# Side-chain swaps in a minibinder against RacP

The target is the RacP protein from Streptomyces.

Target sequence: MKPTVSADRIRVALSEARPAVLSFKQLVAATELSPSQTRRGLGILRDIAAQDHLPPLIWTLADGYRFSGDPVELEAYEQAIFKRKLNEFARLITDTIGPHAELDPEDEWVQLVLAQLNGIRAALDMLVRFRRGGTARVGR

Starting binder sequence: SLSSEELIKKGKEIFKKEFPKVKFDDEVQAIAKDILTEMILNPNLSDEEILKVGAIFFKETFGDAQ

Here is the predicted structure of the unmutated complex.
Amino acid sequence: MKPTVSADRIRVALSEARPAVLSFKQLVAATELSPSQTRRGLGILRDIAAQDHLPPLIWTLADGYRFSGDPVELEAYEQAIFKRKLNEFARLITDTIGPHAELDPEDEWVQLVLAQLNGIRAALDMLVRFRRGGTARVGR
Amino acid sequence: SLSSEELIKKGKEIFKKEFPKVKFDDEVQAIAKDILTEMILNPNLSDEEILKVGAIFFKETFGDAQ
């Protein structure tokens, strides 16, 4: 079976279950897929959900899979992504850009990259620290 | 903490060690990546929890009798 067919069966099962959440075993049963077909289908569905105008596909350990429209849940999911991106940029600096800067601290490319990465890291840090209703600056 | 790429690499190494009867062909590699990516996107999971839960899901997917 093509993985795109598996992804479509999972899409239908999750859409019909809304607002209920389905565990992995419930997905396997509802779609009549093998466990491996279900894993591949979930990966593909996650990649194409926005392209097909679907709500984001979310998984939580306690409950399972759903298409989510909950702003609090979506914010937490998106913040986890940004936190991982921060760690990736930190590694790039430690492993490559930092050593490059030590060899040639006046290099135009190095100076540009560090300035841009510092800006990106500050923006991502702000997004990761955001808390609804508690830390928002007061508008007028 | 580890980057997403580092966690995926480390997780695959752990799965190969813990499930030696599973042949790591391209399809199994893709599934391992998909499982770990899913765990990485979960808020509030530590790197250790990602690797442990990932192994449980890998076992659930292929089982000991694969």

Every structure and every effect on binding described here comes from computation, not experiment.

1. The starting design is the first baseline, and this variant makes two swaps in its second helix, I31V and M39R. I31 lies against the target's S36, R39 and R40, and M39 against its W59. The pair is computed to be strongly unfavorable, leaving no reliable binding pose. Valine may underfill its site, or the new arginine may be repelled by this arginine-rich surface.

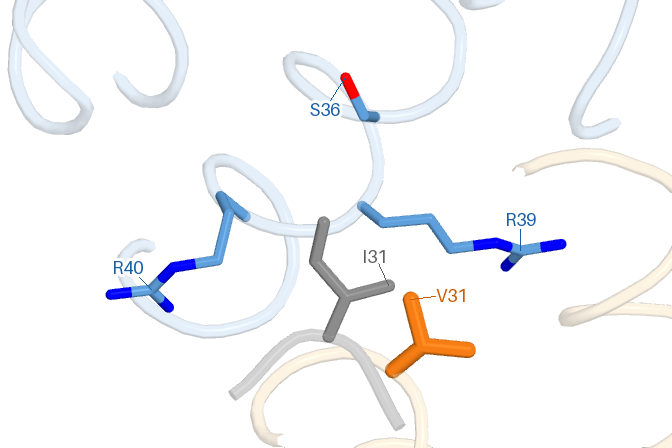
I31V overlaid on the baseline pose, with the old side chain gray, the new one orange and target S36, R39 and R40 blue. The close-ups each come from a single predicted structure, whose polar contacts are dashed; the text goes by what most predictions agree on, which may be fewer bonds.

2. E27W replaces a salt bridge to target R40, while F57M removes a ring resting on target R39 and W59. By the model, this variant is far less likely to bind. Its placement is uncertain, and the lost charge pair is one plausible cause.

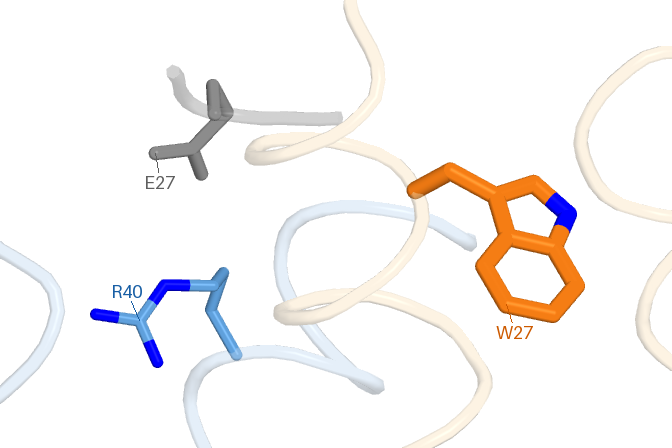
E27W and target R40, overlaid on the baseline pose.

3. Next come L7E and E38W. L7 only grazes target R84, whereas E38 pairs with target R39 and R46, leans on W59 and hydrogen-bonds to Y65. The swaps are expected to hurt badly. No dependable complex emerges, perhaps because an indole cannot reproduce the carboxylate's polar network.

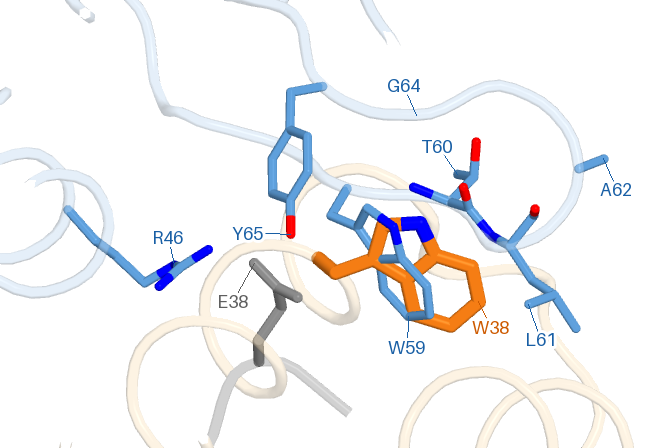
E38W overlaid on the baseline pose, with target residues including R46, W59 and Y65.

4. S4Y, E6D and E38M alter a hydrogen bond to target E88, a salt bridge to target R91 and the network around target R46, respectively. Together they are computed to be very unfavorable, and the binder finds no clear position. Methionine has roughly glutamate's reach without its charge, which could matter, though the first-helix swaps may contribute.

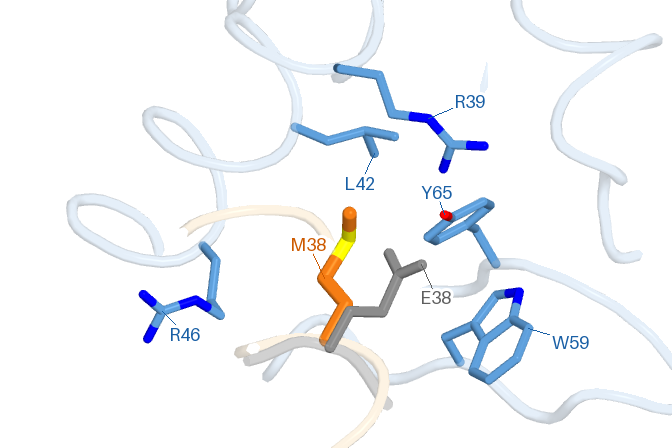
E38M among target R39, L42, R46, W59 and Y65.

5. E38I and M39W change neighbors that both touch target W59, with E38 also holding target R39, R46 and Y65. This variant is less likely to bind, by the model. The pose shifts: I38 retains only W59, W39 meets target R84, and the binder's first two residues lose their hydrogen bonds. A new salt bridge from binder D26 to target R40 apparently cannot compensate.

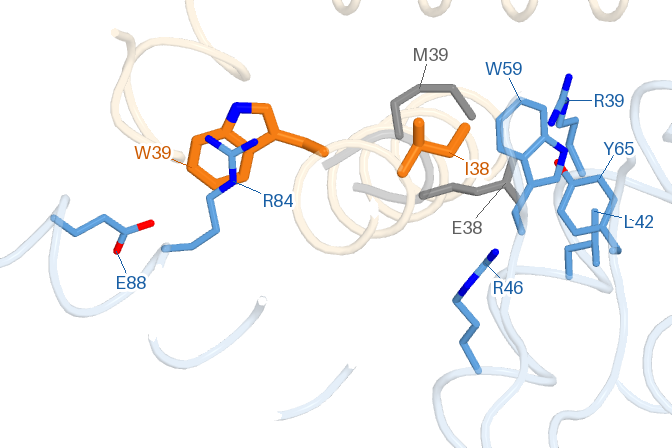
E38I and M39W, with target residues including R46, W59, Y65 and R84.

6. D34Y and E38F turn two acids into aromatics. D34 skims target R39, R40 and G43, while E38 bridges to target R39 and R46. The combination is expected to hurt severely. With no trustworthy pose to inspect, I can only infer that this basic patch needs its counter-charges.

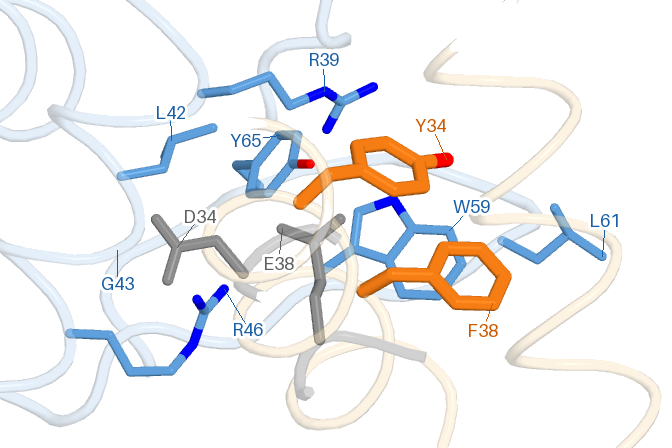
D34Y and E38F overlaid on the baseline pose, near target R39, G43, R46 and W59.

7. This variant combines I31F, E60Q and F62Y. I31 sits on target S36, R39 and R40; E60 touches target F24 and pairs with R39; F62 brushes S36. The model makes binding much less likely and settles on no arrangement. Crowding at position 31 and neutralizing position 60 are both reasonable suspects.

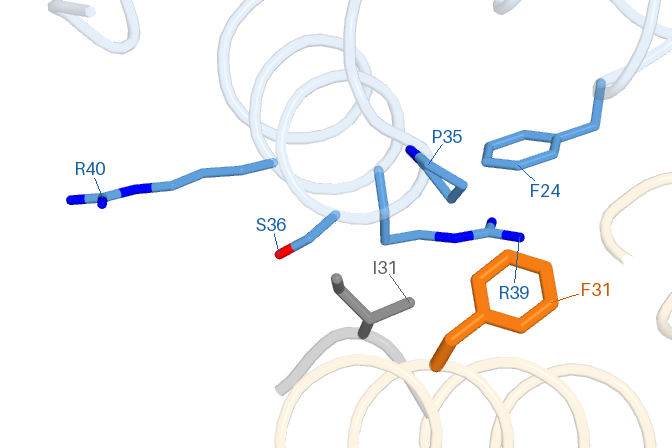
I31F with target F24, P35, S36, R39 and R40.

8. E27D shortens the acid paired with target R40, M39V trims a side chain on target W59, and F57Q replaces the ring against target R39 and W59. The set is computed to be favorable and becomes the baseline. D27 keeps the salt bridge, and V39 and Q57 both touch W59. Binder N42 gains a hydrogen bond to the backbone of target L61, although S4 loses its bond to target E88. Smaller side chains may let the binder seat better around W59, but no single swap can take the credit.

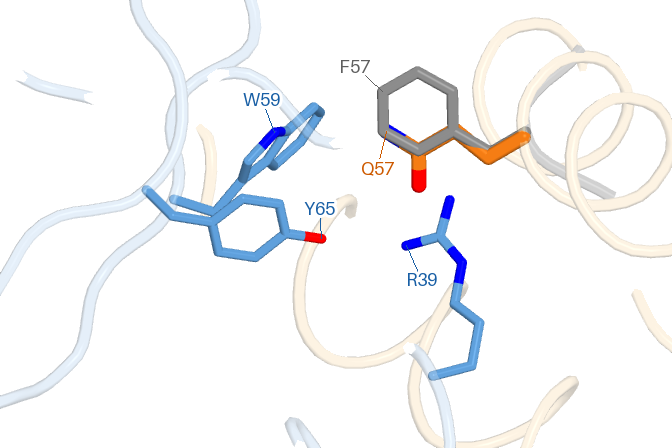
F57Q beside target R39, W59 and Y65.

9. L2D, D27W and I40Q go onto the new baseline. L2 makes a backbone hydrogen bond to target R84, I40 rests on that arginine, and D27 pairs with target R40. These swaps are expected to hurt greatly. D2 finds target R91 and Q40 stays on R84, but W27 has no lasting partner and binder I31 slips off R40. Releasing R40 probably explains part of the loss.

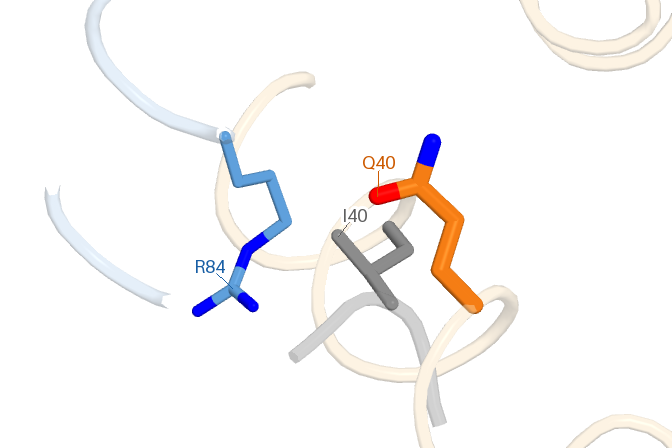
I40Q beside target R84.

10. S4W, D27K and E38F replace a serine now only near target R84 and E88, and the acids paired with target R40 and R46. Binding is far less likely, by the model, with no credible pose. Both salt bridges are forfeited, and lysine would presumably repel R40.

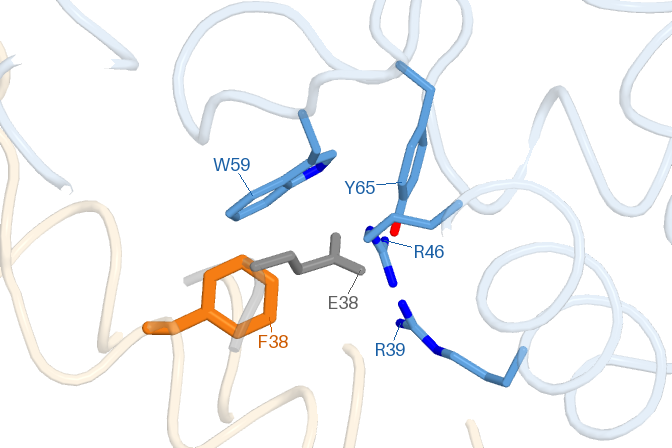
E38F overlaid on the baseline pose, with target R39, R46, W59 and Y65.

11. L7I changes a residue that just reaches target R84, and A30E one with no persistent target contact. The pair is computed to be highly unfavorable, and no convincing complex forms. The contacts do not explain this; the binder's own helix packing may be disturbed.

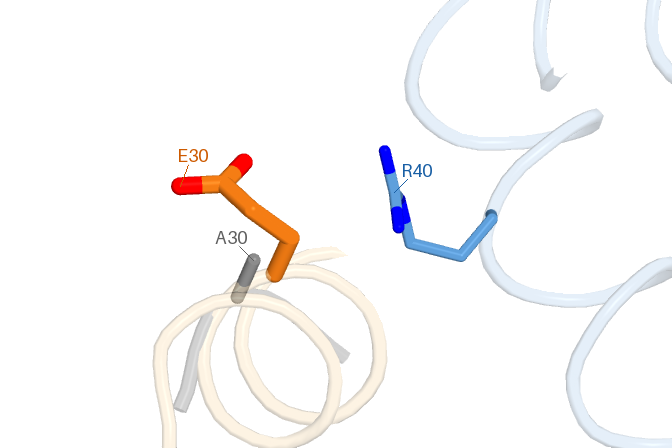
A30E and target R40, overlaid on the baseline pose.

12. In the third helix, D47Y replaces the salt-bridge partner of target R84, and E60G strips away a side chain touching target F24 and R39. The variant is much less likely to bind, by the model, and cannot be placed reliably. Two charge pairs disappear at once, and glycine may also loosen the helix.

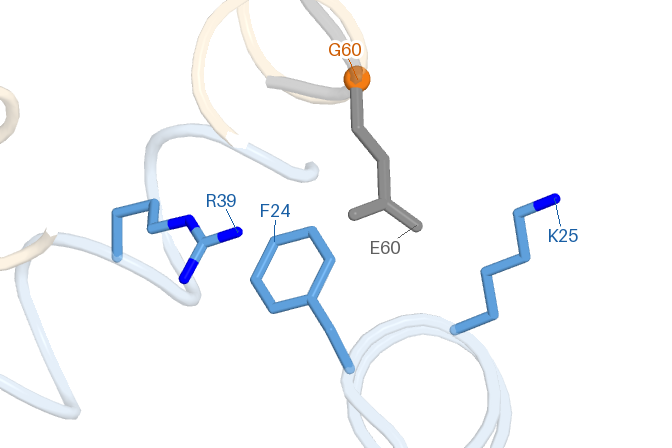
E60G overlaid on the baseline pose, with target F24, K25 and R39.

13. L2M comes with Q57R. L2 has a backbone hydrogen bond to target R84, and Q57 lies on target W59. This pairing is expected to hurt substantially, leaving the pose unresolved. A backbone bond should tolerate methionine, so I suspect the added positive charge near target R39, though neither swap is tested alone.

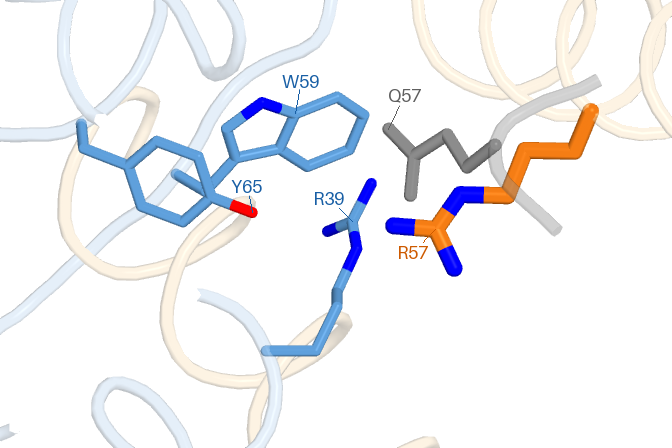
Q57R overlaid on the baseline pose, near target R39, W59 and Y65.

14. E5R and E38R reverse two charges, and E60D shortens an acid. E5 hardly meets target E88, E38 holds target R46, W59 and Y65, and E60 reaches target F24 and R39. The result is computed to be strongly unfavorable, with no well-defined complex. An arginine facing R46 seems the likeliest problem.

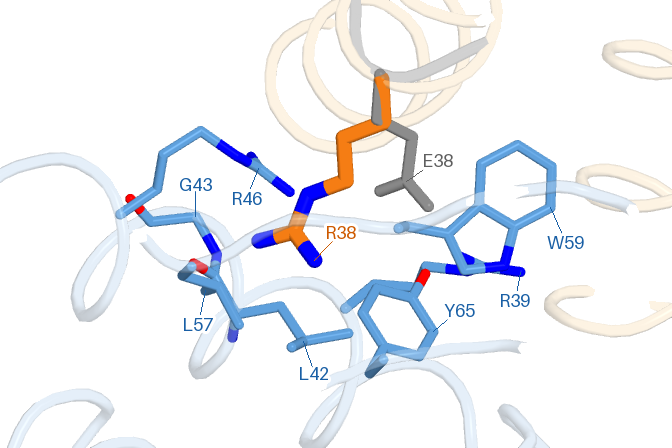
E38R overlaid on the baseline pose, with target residues including R39, R46 and Y65.

15. S3Y and N42Q both fall in loops. S3 touches target E88, while N42 contacts target W59 and T60 and bonds to the L61 backbone. The swaps are expected to help, and both join the baseline. Y3 lies along target E88 and R91 and hydrogen-bonds to the L92 backbone, Q42 bonds to the backbones of both W59 and L61, and binder S4 regains its bond to E88. Extra reach plausibly pays at either site or both.

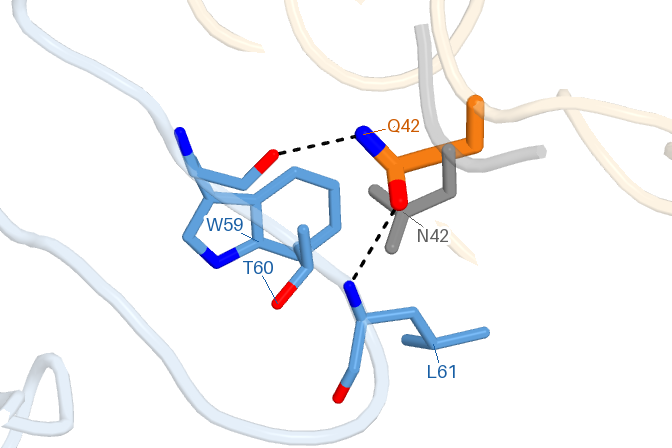
N42Q with target W59, T60 and L61.

16. Y3N removes the ring that engages target E88, R91 and L92, and E60M replaces the acid against target F24 and R39. By the model, binding becomes less likely. N3 keeps only E88, and binder S4 loses its bonds there. M60 touches target F24 and K25, but that packing probably cannot replace the salt bridge to R39.

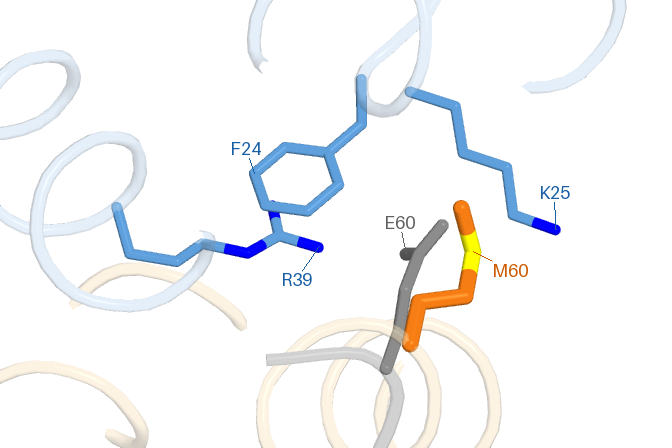
E60M beside target F24, K25 and R39.

17. S1I alters the terminal residue, which has a backbone hydrogen bond to target R91. T61Q lengthens a side chain nestled against target P35, S36 and R39. The pair is computed to be very unfavorable. I1 makes only glancing contacts, while Q61 keeps a hydrogen bond to R39 but now lies on target F24 and P35. Binder I31 and E60 both lose packing, suggesting that glutamine displaces its neighbors.

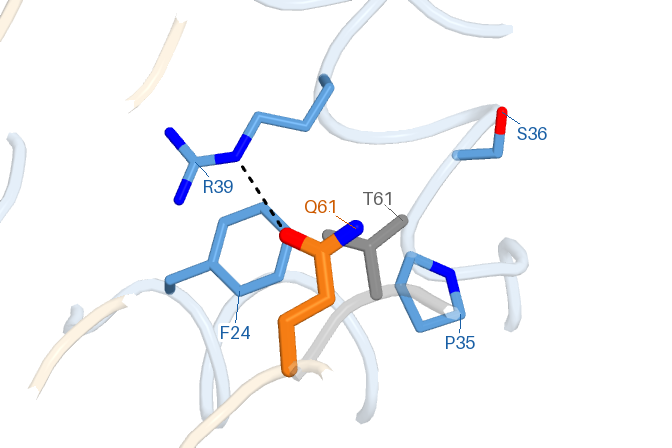
T61Q with target F24, P35, S36 and R39.

18. K23E and Q29E change residues with no regular target partner, and V39L enlarges one on target W59. The set is computed to be about neutral, so the baseline stands. Neither glutamate engages the target. L39 still touches W59, while binder V53 and Q57 lose their contacts with target L61 and W59. Negative charge without a partner seems to add little.

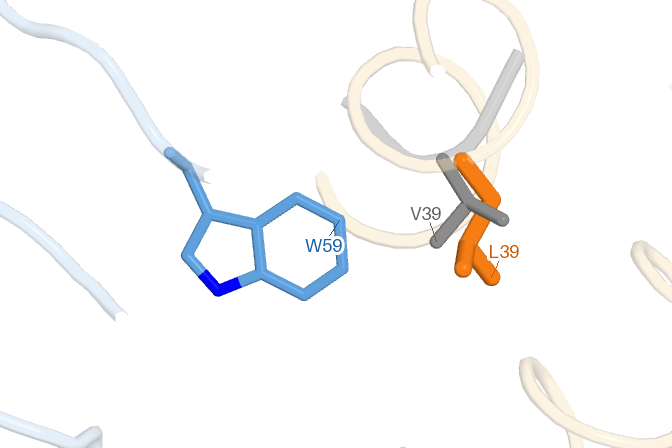
V39L against target W59.

The best design is variant 15, which carries S3Y, E27D, M39V, N42Q and F57Q. By the model it is far more likely to bind than the start, and its interface is predicted with confidence.

Final binder sequence: SLYSEELIKKGKEIFKKEFPKVKFDDDVQAIAKDILTEVILQPNLSDEEILKVGAIQFKETFGDAQ

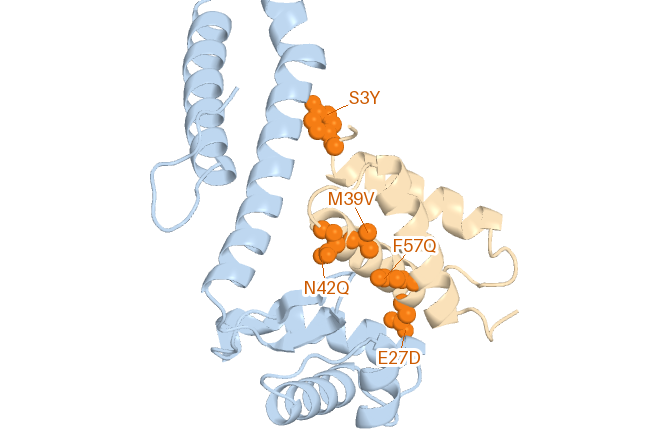
The final complex, with the target pale blue, the binder pale orange and side chains that differ from the start as orange spheres.

The predictions favor a binder that meets RacP's arginines with well-placed acids: E6 for target R91, D27 for R40, E38 for R46, D47 for R84 and E60 for R39. Position 27 accepts either acid. E38, which also bonds to target Y65, looks central, since every variant replacing it fares worse, although always alongside other swaps.

Around target W59, the model favors a modest aliphatic residue at binder position 39, accepts glutamine at 57, and is well served by a glutamine at 42 that reaches the target backbone. Binder I31, I35 and a compact T61 cover the target helix running from P35 to R40, while I40 rests on target R84 and L41 on target Y77 and I81. Near the binder's N-terminus, a tyrosine at position 3 offers both packing and a hydrogen bond.

The predictions argue against trading paired acids for hydrophobic side chains, placing positive charge near the target's arginines, and adding bulk at positions 31 and 61. Even residues with little target contact, such as binder L7 and A30, deserve caution. Because every variant combines swaps, these preferences remain inferences about the individual positions.